The target is a nitroreductase domain-containing protein from Actinomycetota.

Target sequence: MRAQTAVPVHEVIATRRSPRSFDQSAMLSDTDLIAIMEAARWAPSAFNGQPWRFFIGKRGEEVFSRTLSSLIEFNQQWAQNSSALILVAAKPTRDDGSIHADYQFDCGLAVAQLVFETHSRGFVAHQMTGFDKEKARENLAMASDLVPVVAIAIGKQDLPEKLPDAMAERELAPRARKPLEEIVIAGLPQL

Starting minibinder: SRTPEEQLKFELQILFTDYYEDDDGSPDYFSAEYYNKKIEEFKEKYGGEAVEKMAKKVKKNFEI

Here is the predicted structure of the unmutated complex.
């Protein structure tokens, strides 16, 4: 369950996962949703360009159903039980029309921050690229200067056994990462 | 129930989610060995041309 780390890290980092099993009765409060979006808003970005744009719907709202219907079938099966769906888009150009080349990196920073805030509030988030980009643009009436980036399901984690067997197997599988020595090319201290 | 084509599409969605998208890092599902094994299983079941055509369509969903 907990990440295997060489030294202790923040609890949220050590315990963060991307589960698919959600408590269908759980609701995300307006205050929780606002806090999660504030975490995204306060991410750093190149030149403070803030390229991220969000479409947000709680289960039962129009934006939720329009986002859900743009997901691939496999993702619809579990994400329909989430408390909220977020479609993250980006504006790849600045207000003056120049290219914001770092927009994907900047969106990654915002998404990472919102995922940690979500987890710290007792919810979980699961990011997906498995959605139809053109259908998302159409379903959400997305402005022509926006580019779909990622979909995020947010909910309260439930038992993996409530998933179909194939999904439950994946959710119960152990996690792994490359060794620190492989990803830190130079300067890793020895302990 | 799904037609054979719909079932292939769905199974490829699962495989591509495992290979391209799974961010929790399960070593059993991310390997090229596992991916190649599943592709060969699908080719035996559905035919090589059908798998290649459907894989091209499904892969577009995972491109940023």
């Amino acid at each position: 369950m907990r990440a295997q780390t060489a030294v202790p890290v923040h609890e949220v980092i050590a315990t963060r996962r991307s589960p698919r099993s959600f408590d269908q009765s759980a609701m995300l409060s307006d205050t929780d949703l606002i806090a999660i979006m504030e975490a995204a808003r306060w991410a750093p970005s190149a030149f403070n360009g803030q390229p991220w744009r969000f479409f947000i719907g709680k289960r039962g709202e129009e934006v939720f159903s329009r986002t859900l219907s743009s997901l691939i079938e496999f993702n619809q099966q579990w994400a329909q039980n989430s408390s909220a769906l977020i479609l993250v888009a980006a504006k790849p150009t600045r207000d003056d029309g120049s290219i914001h080349a770092d927009y994907q990196f900047d969106c990654g920073l915002a998404v990472a921050q919102l995922v940690f805030e979500t987890h710290s509030r007792g919810f979980v988030a699961h990011q997906m690229t498995g959605f139809d980009k053109e259908k998302a643009r159409e379903n959400l009436a997305m402005a022509s200067d926006l580019v779909p980036v990622v979909a995020i399901a947010i909910g309260k984690q439930d038992l993996p056994e409530k998933l179909p067997d194939a999904m439950a197997e994946r959710e119960l599988a152990p996690r792994a990462r490359k060794p620190l020595e492989e990803i830190v090319i130079a300067g890793l201290p020895q302990l | 129930s799904r037609t054979p084509e719909e079932q292939l599409k769905f199974e490829l969605q699962i495989l591509f989610t495992d290979y391209y998208e799974d961010d929790d890092g399960s070593p059993d599902y991310f390997s090229a060995e596992y991916y190649n094994k599943k592709i060969e299983e699908f080719k035996e079941k559905y035919g090589g041309e059908a798998v290649e055509k459907m894989a091209k369509k499904v892969k577009k969903n995972f491109e940023i």

All structures and rankings here come from computation, and no affinity has been measured.

## Trial 1: positions 26 and 62

The binder takes two replacements, S to R at position 26 and F to V at position 62. S26, in a loop, grazes target A173 and P174, while F62, in helix 3, rests against target I72 and G130. The variant ranks far lower than the starting design, which remains the reference. No reliable binding mode is predicted. Valine may be too small to replace the ring, but the arginine could also be responsible.

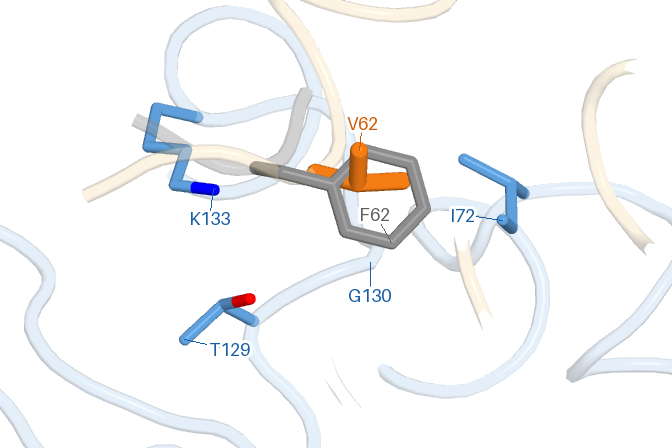
F to V at position 62 near target I72, T129, G130 and K133, with the old side chain gray, the new one orange and target residues blue. Each close-up shows one of several predicted models, with close polar atoms joined by dashes; some don't hold up in repeat predictions, and the text doesn't count them.

## Trial 2: position 25

G to A at position 25 alters a loop residue that shares a backbone hydrogen bond with target A176. The ranking is about level, and the reference stays. Alanine loses that bond, while binder D24 picks up one to A176 and trades its salt bridge to target R16 for bridges to R175 and R177. The gains and losses may cancel.

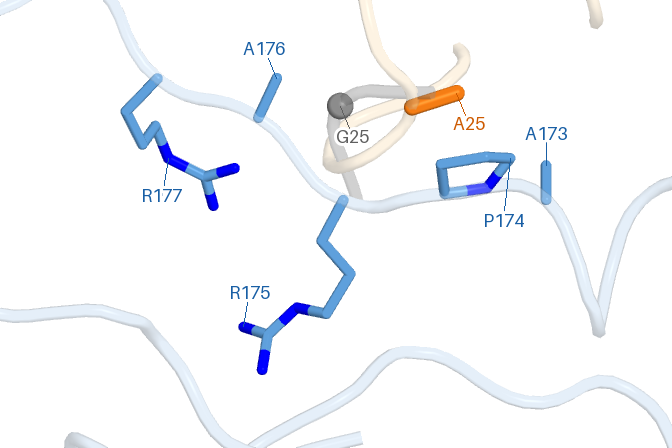
G to A at position 25 beside target A173 through R177.

## Trial 3: positions 17 and 29

T to L at position 17 comes with Y to D at position 29. T17, in helix 1, lies against target F74, and the loop residue Y29 against target R170. This pair ranks lower and is dropped. Leucine keeps the F74 contact, but aspartate finds no lasting partner despite a charge that could suit arginine. Binder Q13 also loses its hydrogen bonds to the target backbone, so the cost may arise at either site.

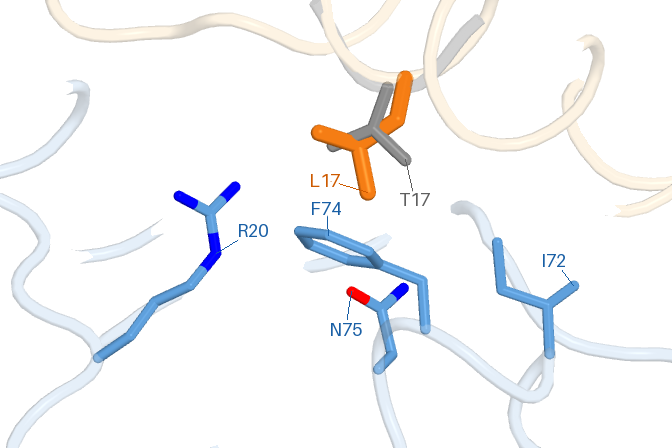
T to L at position 17 with target R20, I72, F74 and N75.

## Trial 4: positions 21 and 24

The replacements are E to V at position 21 and D to L at position 24. E21, in helix 1, contacts target M128 and T129 and hydrogen bonds to the backbone of T129 and G130. D24, in the loop, forms salt bridges with target R16 and R17. The design ranks far lower and is discarded. Both new residues only skim the target, probably because hydrocarbon side chains can supply neither the hydrogen bonds nor the charge.

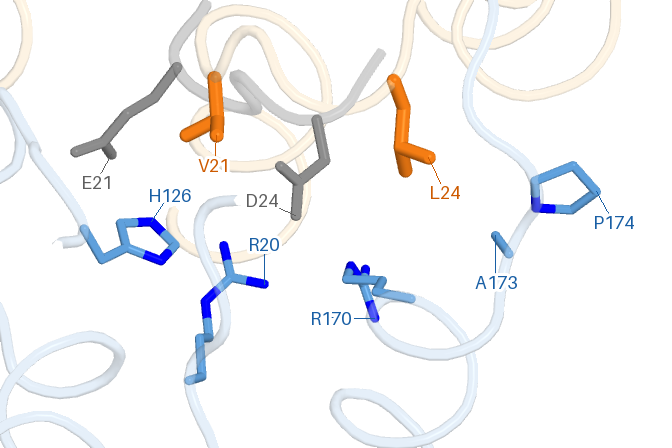
D to L at position 24 and E to V at position 21 near target R20, R170 and P174, with the old binder laid onto the new pose.

## Trial 5: positions 21 and 63

E to R at position 21 accompanies E to P at position 63. E21 bonds to the target backbone at T129 and G130, and the backbone of E63, in the binder's tail, bonds to target K133. The result ranks lower, leaving the reference in place. Arginine bonds to the backbone of target Q127 instead, and proline leans on T129. Binder positions 61 and 63 both lose their bonds to K133, so either replacement could explain the decline.

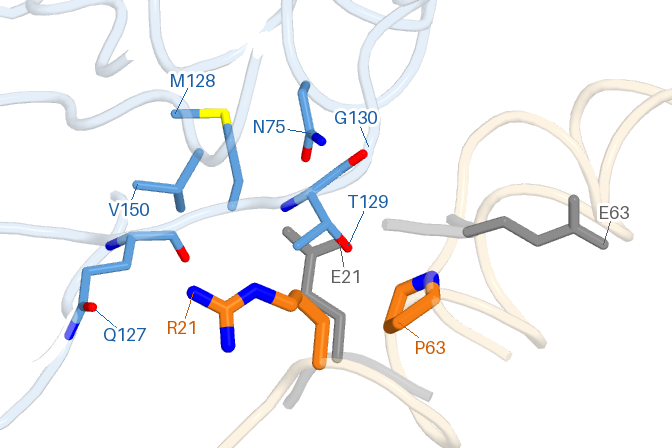
E to R at position 21 and E to P at position 63 around target Q127 through G130.

## Trial 6: positions 13 and 26

Q to L at position 13 is paired with S to R at position 26. Q13, in helix 1, touches target I72 and hydrogen bonds to the backbone of E73 and F74; S26 brushes target A173 and P174. Ranking far lower, the variant is set aside. It has no dependable pose. Leucine cannot make glutamine's bonds, and arginine may be repelled by the target's nearby arginines, but these effects cannot be separated.

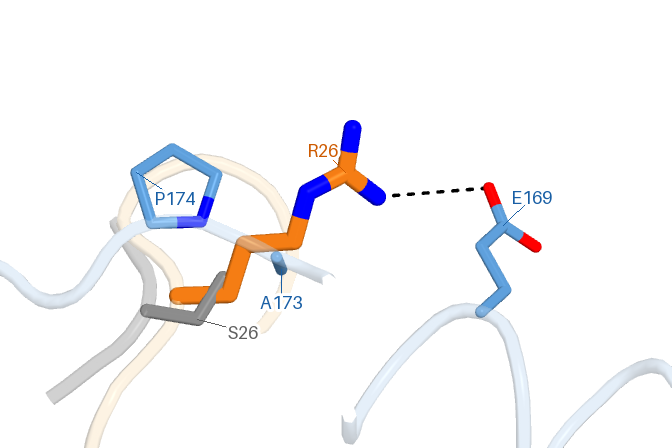
S to R at position 26 near target E169, A173 and P174.

## Trial 7: positions 27 and 62

This trial combines P to F at position 27 with F to Q at position 62. The loop proline contacts target A176, and F62 contacts target I72 and G130. The combination ranks far lower and is not kept. Its placement is uncertain; a less rigid loop or a polar residue facing I72 could be the cause.

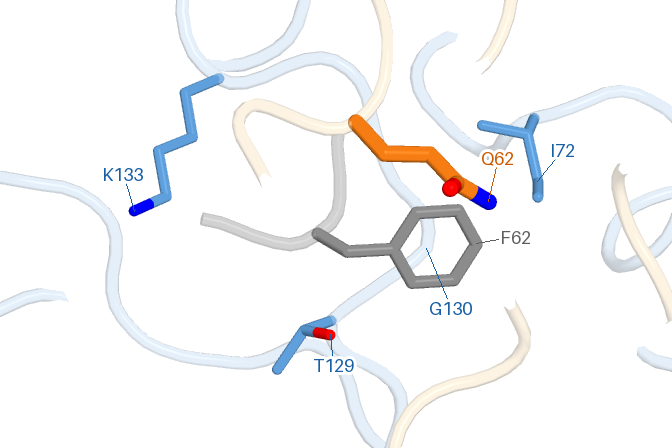
F to Q at position 62 with target I72, T129, G130 and K133.

## Trial 8: positions 2 and 62

R to D at position 2 joins F to S at position 62. R2 forms a salt bridge with target E73, and F62 covers target I72 and G130. Against the unchanged reference, the variant ranks far lower and is rejected. The prediction settles on no convincing complex. Charge reversal near E73 and loss of the ring are both plausible reasons.

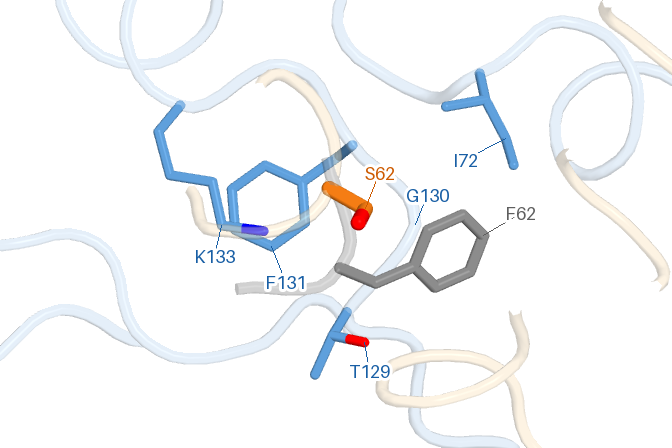
F to S at position 62 near target I72, G130 and F131, with the variant laid onto the earlier design's pose.

## Trial 9: positions 21 and 63

E to Q at position 21 is tested with E to A at position 63. E21 bonds to the backbone of target T129 and G130, and E63 to target K133. The ranking hardly moves, so neither is adopted. Glutamine preserves the bonds at 21 and adds one to target N75, while alanine only brushes K133. Position 21 seems to depend more on reach and hydrogen bonding than on charge.

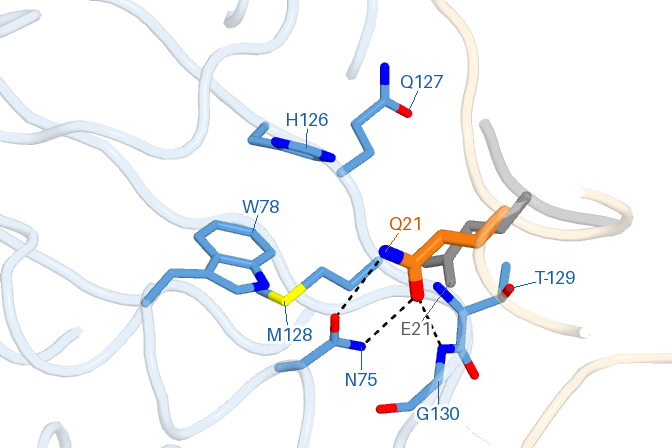
E to Q at position 21 among target N75, M128, T129 and G130.

## Trial 10: position 64

I to Y at position 64 changes the binder's last residue, which sits against target Q104 and T129. It ranks alongside the reference, which is retained. Tyrosine keeps T129 and exchanges Q104 for V149, suggesting room for different bulky side chains.

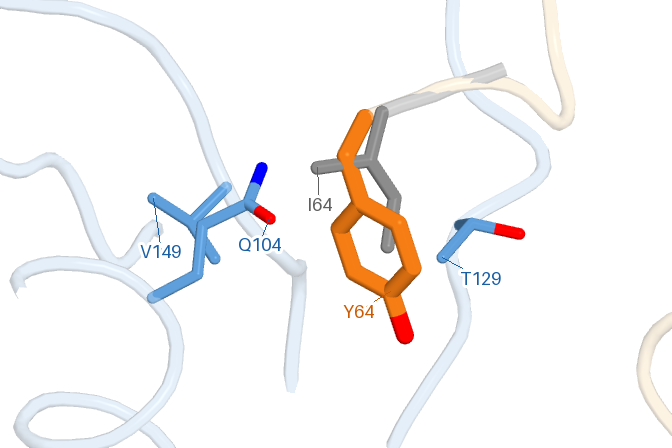
I to Y at position 64 with target Q104, T129 and V149.

## Trial 11: position 25

G to P at position 25 replaces the glycine whose backbone bonds to target A176. This design ranks higher and becomes the reference. Proline itself only grazes target P174, but its acidic neighbors rearrange. Binder D22 gains a salt bridge with target R20, D23 with R16, and D24 with R175, although D24 gives up R16. Proline probably constrains the loop in a shape suited to these arginines, more effectively than alanine does.

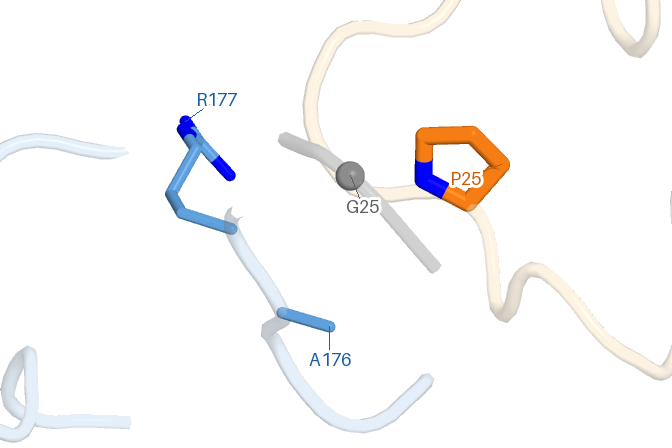
G to P at position 25 beside target A176 and R177.

## Trial 12: positions 29 and 30

Y to L at position 29 comes with F to N at position 30. In the new reference, Y29 just reaches target E169, and F30 has no persistent target contact. The pair ranks higher, and both replacements carry forward. Leucine nestles against target R170, perhaps along its aliphatic stem, while asparagine makes no lasting contact. The leucine offers the visible explanation, but an indirect contribution from position 30 remains possible.

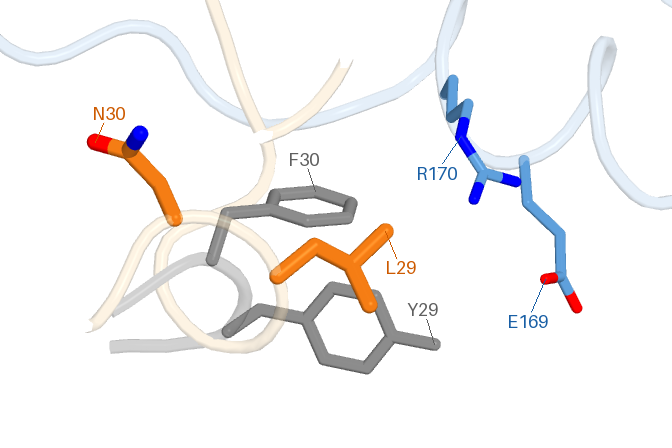
Y to L at position 29 and F to N at position 30 near target E169 and R170.

## Trial 13: position 23

D to A at position 23 replaces a loop residue that forms a salt bridge with target R16 and hydrogen bonds with S18 and, through its backbone, R177. On its own, this change ranks far lower, and D23 stays. Alanine retains only glancing contacts, and binder D24 shifts to R16, abandoning R17 and R175. D23 appears both to engage the target and to keep its neighbor in position.

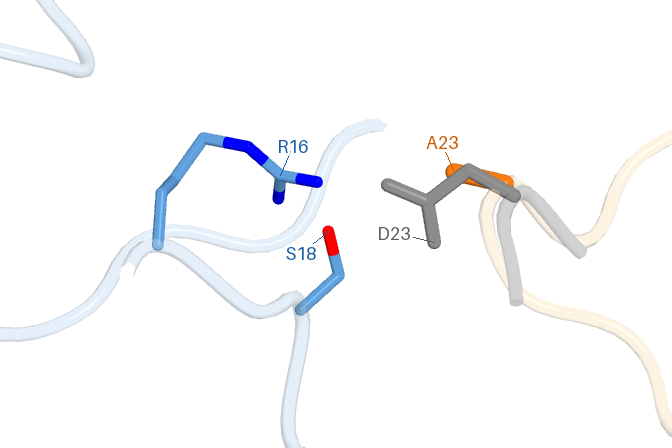
D to A at position 23 with target R16 and S18.

## Trial 14: positions 10 and 13

Helix 1 receives F to L at position 10 and Q to E at position 13. F10 lies across target E73, F74 and Q77, while Q13 bonds to the backbone of E73 and F74. The ranking is essentially unchanged, and the reference holds. Leucine loses Q77 but keeps the rest, and glutamate reproduces glutamine's contacts, which likely explains the tolerance.

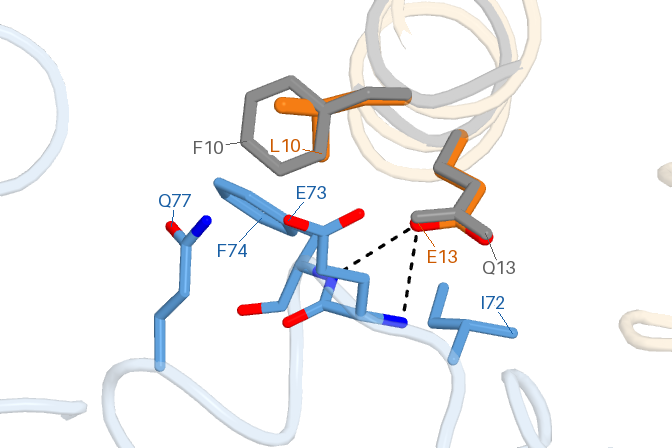
Q to E at position 13 and F to L at position 10 against target I72, E73, F74 and Q77.

## Trial 15: positions 13 and 64

Q to E at position 13 is now combined with I to L at position 64. Q13 engages target I72 through F74, and I64 touches target Q104 and T129. The variant ranks about even and is not taken up. Glutamate keeps the backbone bonds despite the like charge of nearby E73, and leucine keeps T129. Those retained contacts seem sufficient.

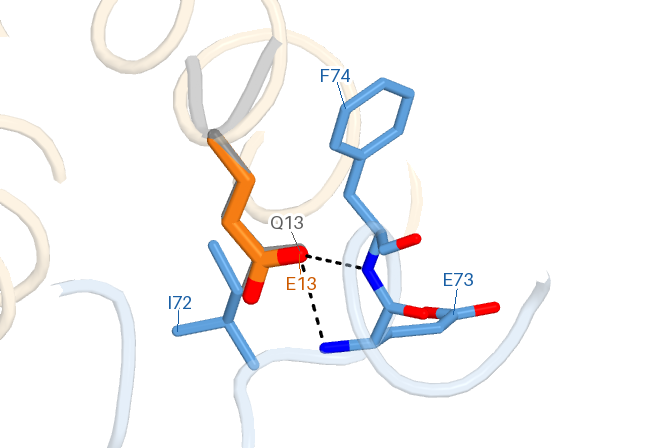
Q to E at position 13 with target I72, E73 and F74.

## Trial 16: positions 13 and 24

The replacements are Q to N at position 13 and D to Q at position 24. Q13 bonds to the backbone of target E73 and F74, and D24 now forms salt bridges with target R17, R175 and R177. The design ranks far lower, so the reference stands. No trustworthy pose emerges. Asparagine may be too short at 13, and neutral glutamine cannot form salt bridges at 24.

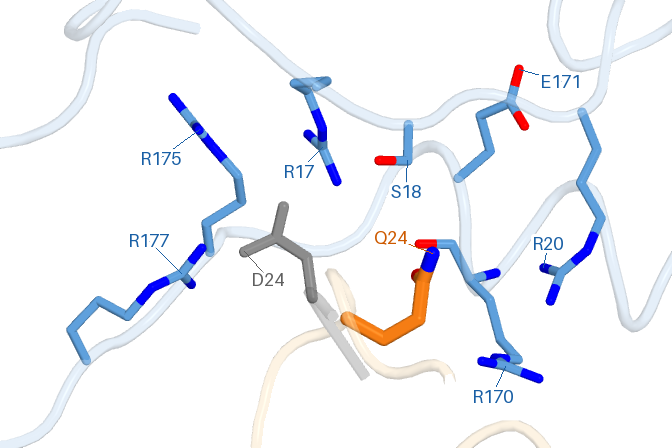
D to Q at position 24 near target R17, R175 and R177.

## Trial 17: positions 10 and 64

F to T at position 10 accompanies I to V at position 64. F10 contacts target E73, F74 and Q77, and I64 contacts target Q104 and T129. These smaller residues rank far lower and are dropped. Threonine loses steady contact, valine only skims the surface, and binder R2 and Q13 lose their bonds to target E73. Lost bulk at either position, or both, is the likely cause.

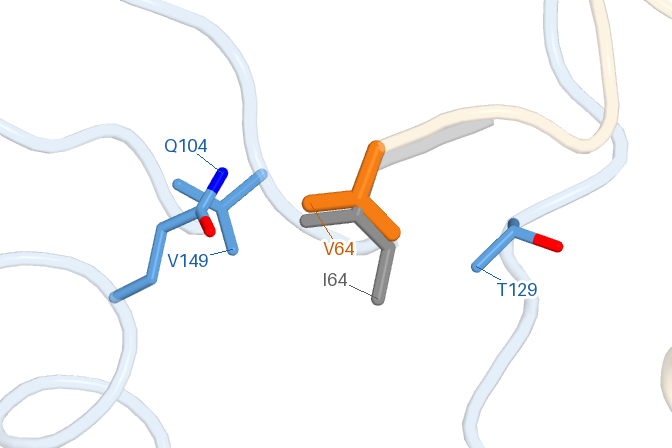
I to V at position 64 with target Q104, T129 and V149.

## Trial 18: positions 17 and 62

T to R at position 17 is paired with F to D at position 62. T17 rests against target F74; F62 meets target I72 and G130, and its backbone bonds to T129. The variant ranks far lower and is discarded. Its binding mode is unresolved, possibly because both replacements put charges against nonpolar surfaces.

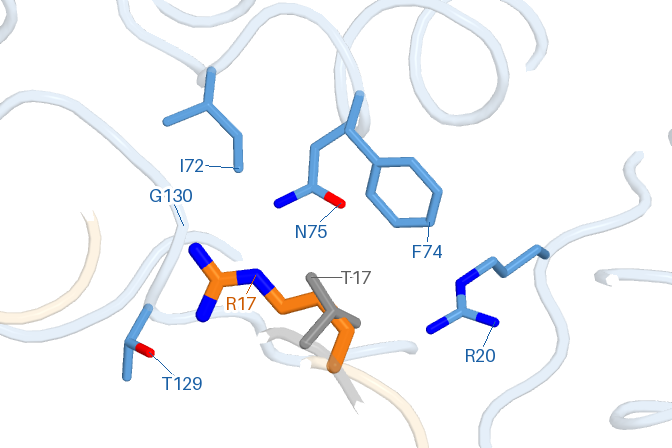
T to R at position 17 near target R20, I72, F74 and N75.

## What the predictions favor

The best design comes from trial 12 and ranks far higher than the start, with a confidently predicted interface. It carries G to P at position 25, Y to L at position 29 and F to N at position 30.

Final sequence: SRTPEEQLKFELQILFTDYYEDDDPSPDLNSAEYYNKKIEEFKEKYGGEAVEKMAKKVKKNFEI

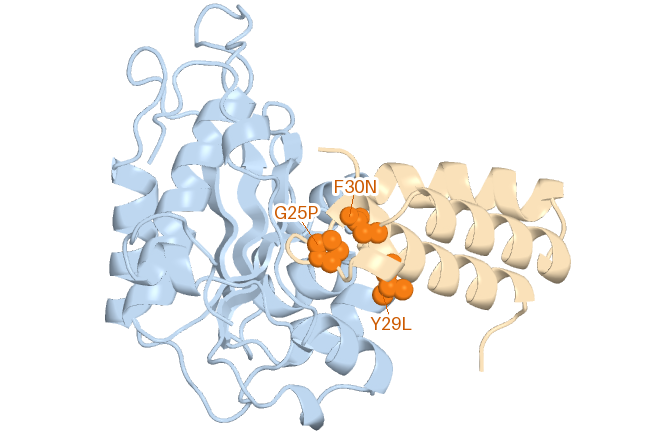
The final complex, with the target pale blue, the binder pale orange and side chains that differ from the start as orange spheres.

The predictions favor an acidic binder loop, D22 through D24, facing target R16, R17, R20, R175 and R177, followed by proline at 25. The support for D23 and P25 is clearest, because each position is tested alone. Leucine at 29, against target R170, is favored together with asparagine at 30.

Along binder helix 1, position 10 suits a large hydrophobic residue, F or L, against target E73 and F74, with I14 and T17 also covering F74. Positions 13 and 21 suit Q or E, which can reach and hydrogen bond to the target backbone. At the binder's far end, the predictions favor keeping F62 against target I72 and G130, and I, L or Y at 64 against T129.

The main thing to avoid is removing acid from positions 23 and 24. Variants with arginine at 17, 21 or 26, shorter side chains at 13 or 21, small residues at 10 or 64, or any tested replacement of F62 also rank lower. Apart from D23, these warnings all rest on paired replacements, so each position's share of the predicted loss is uncertain.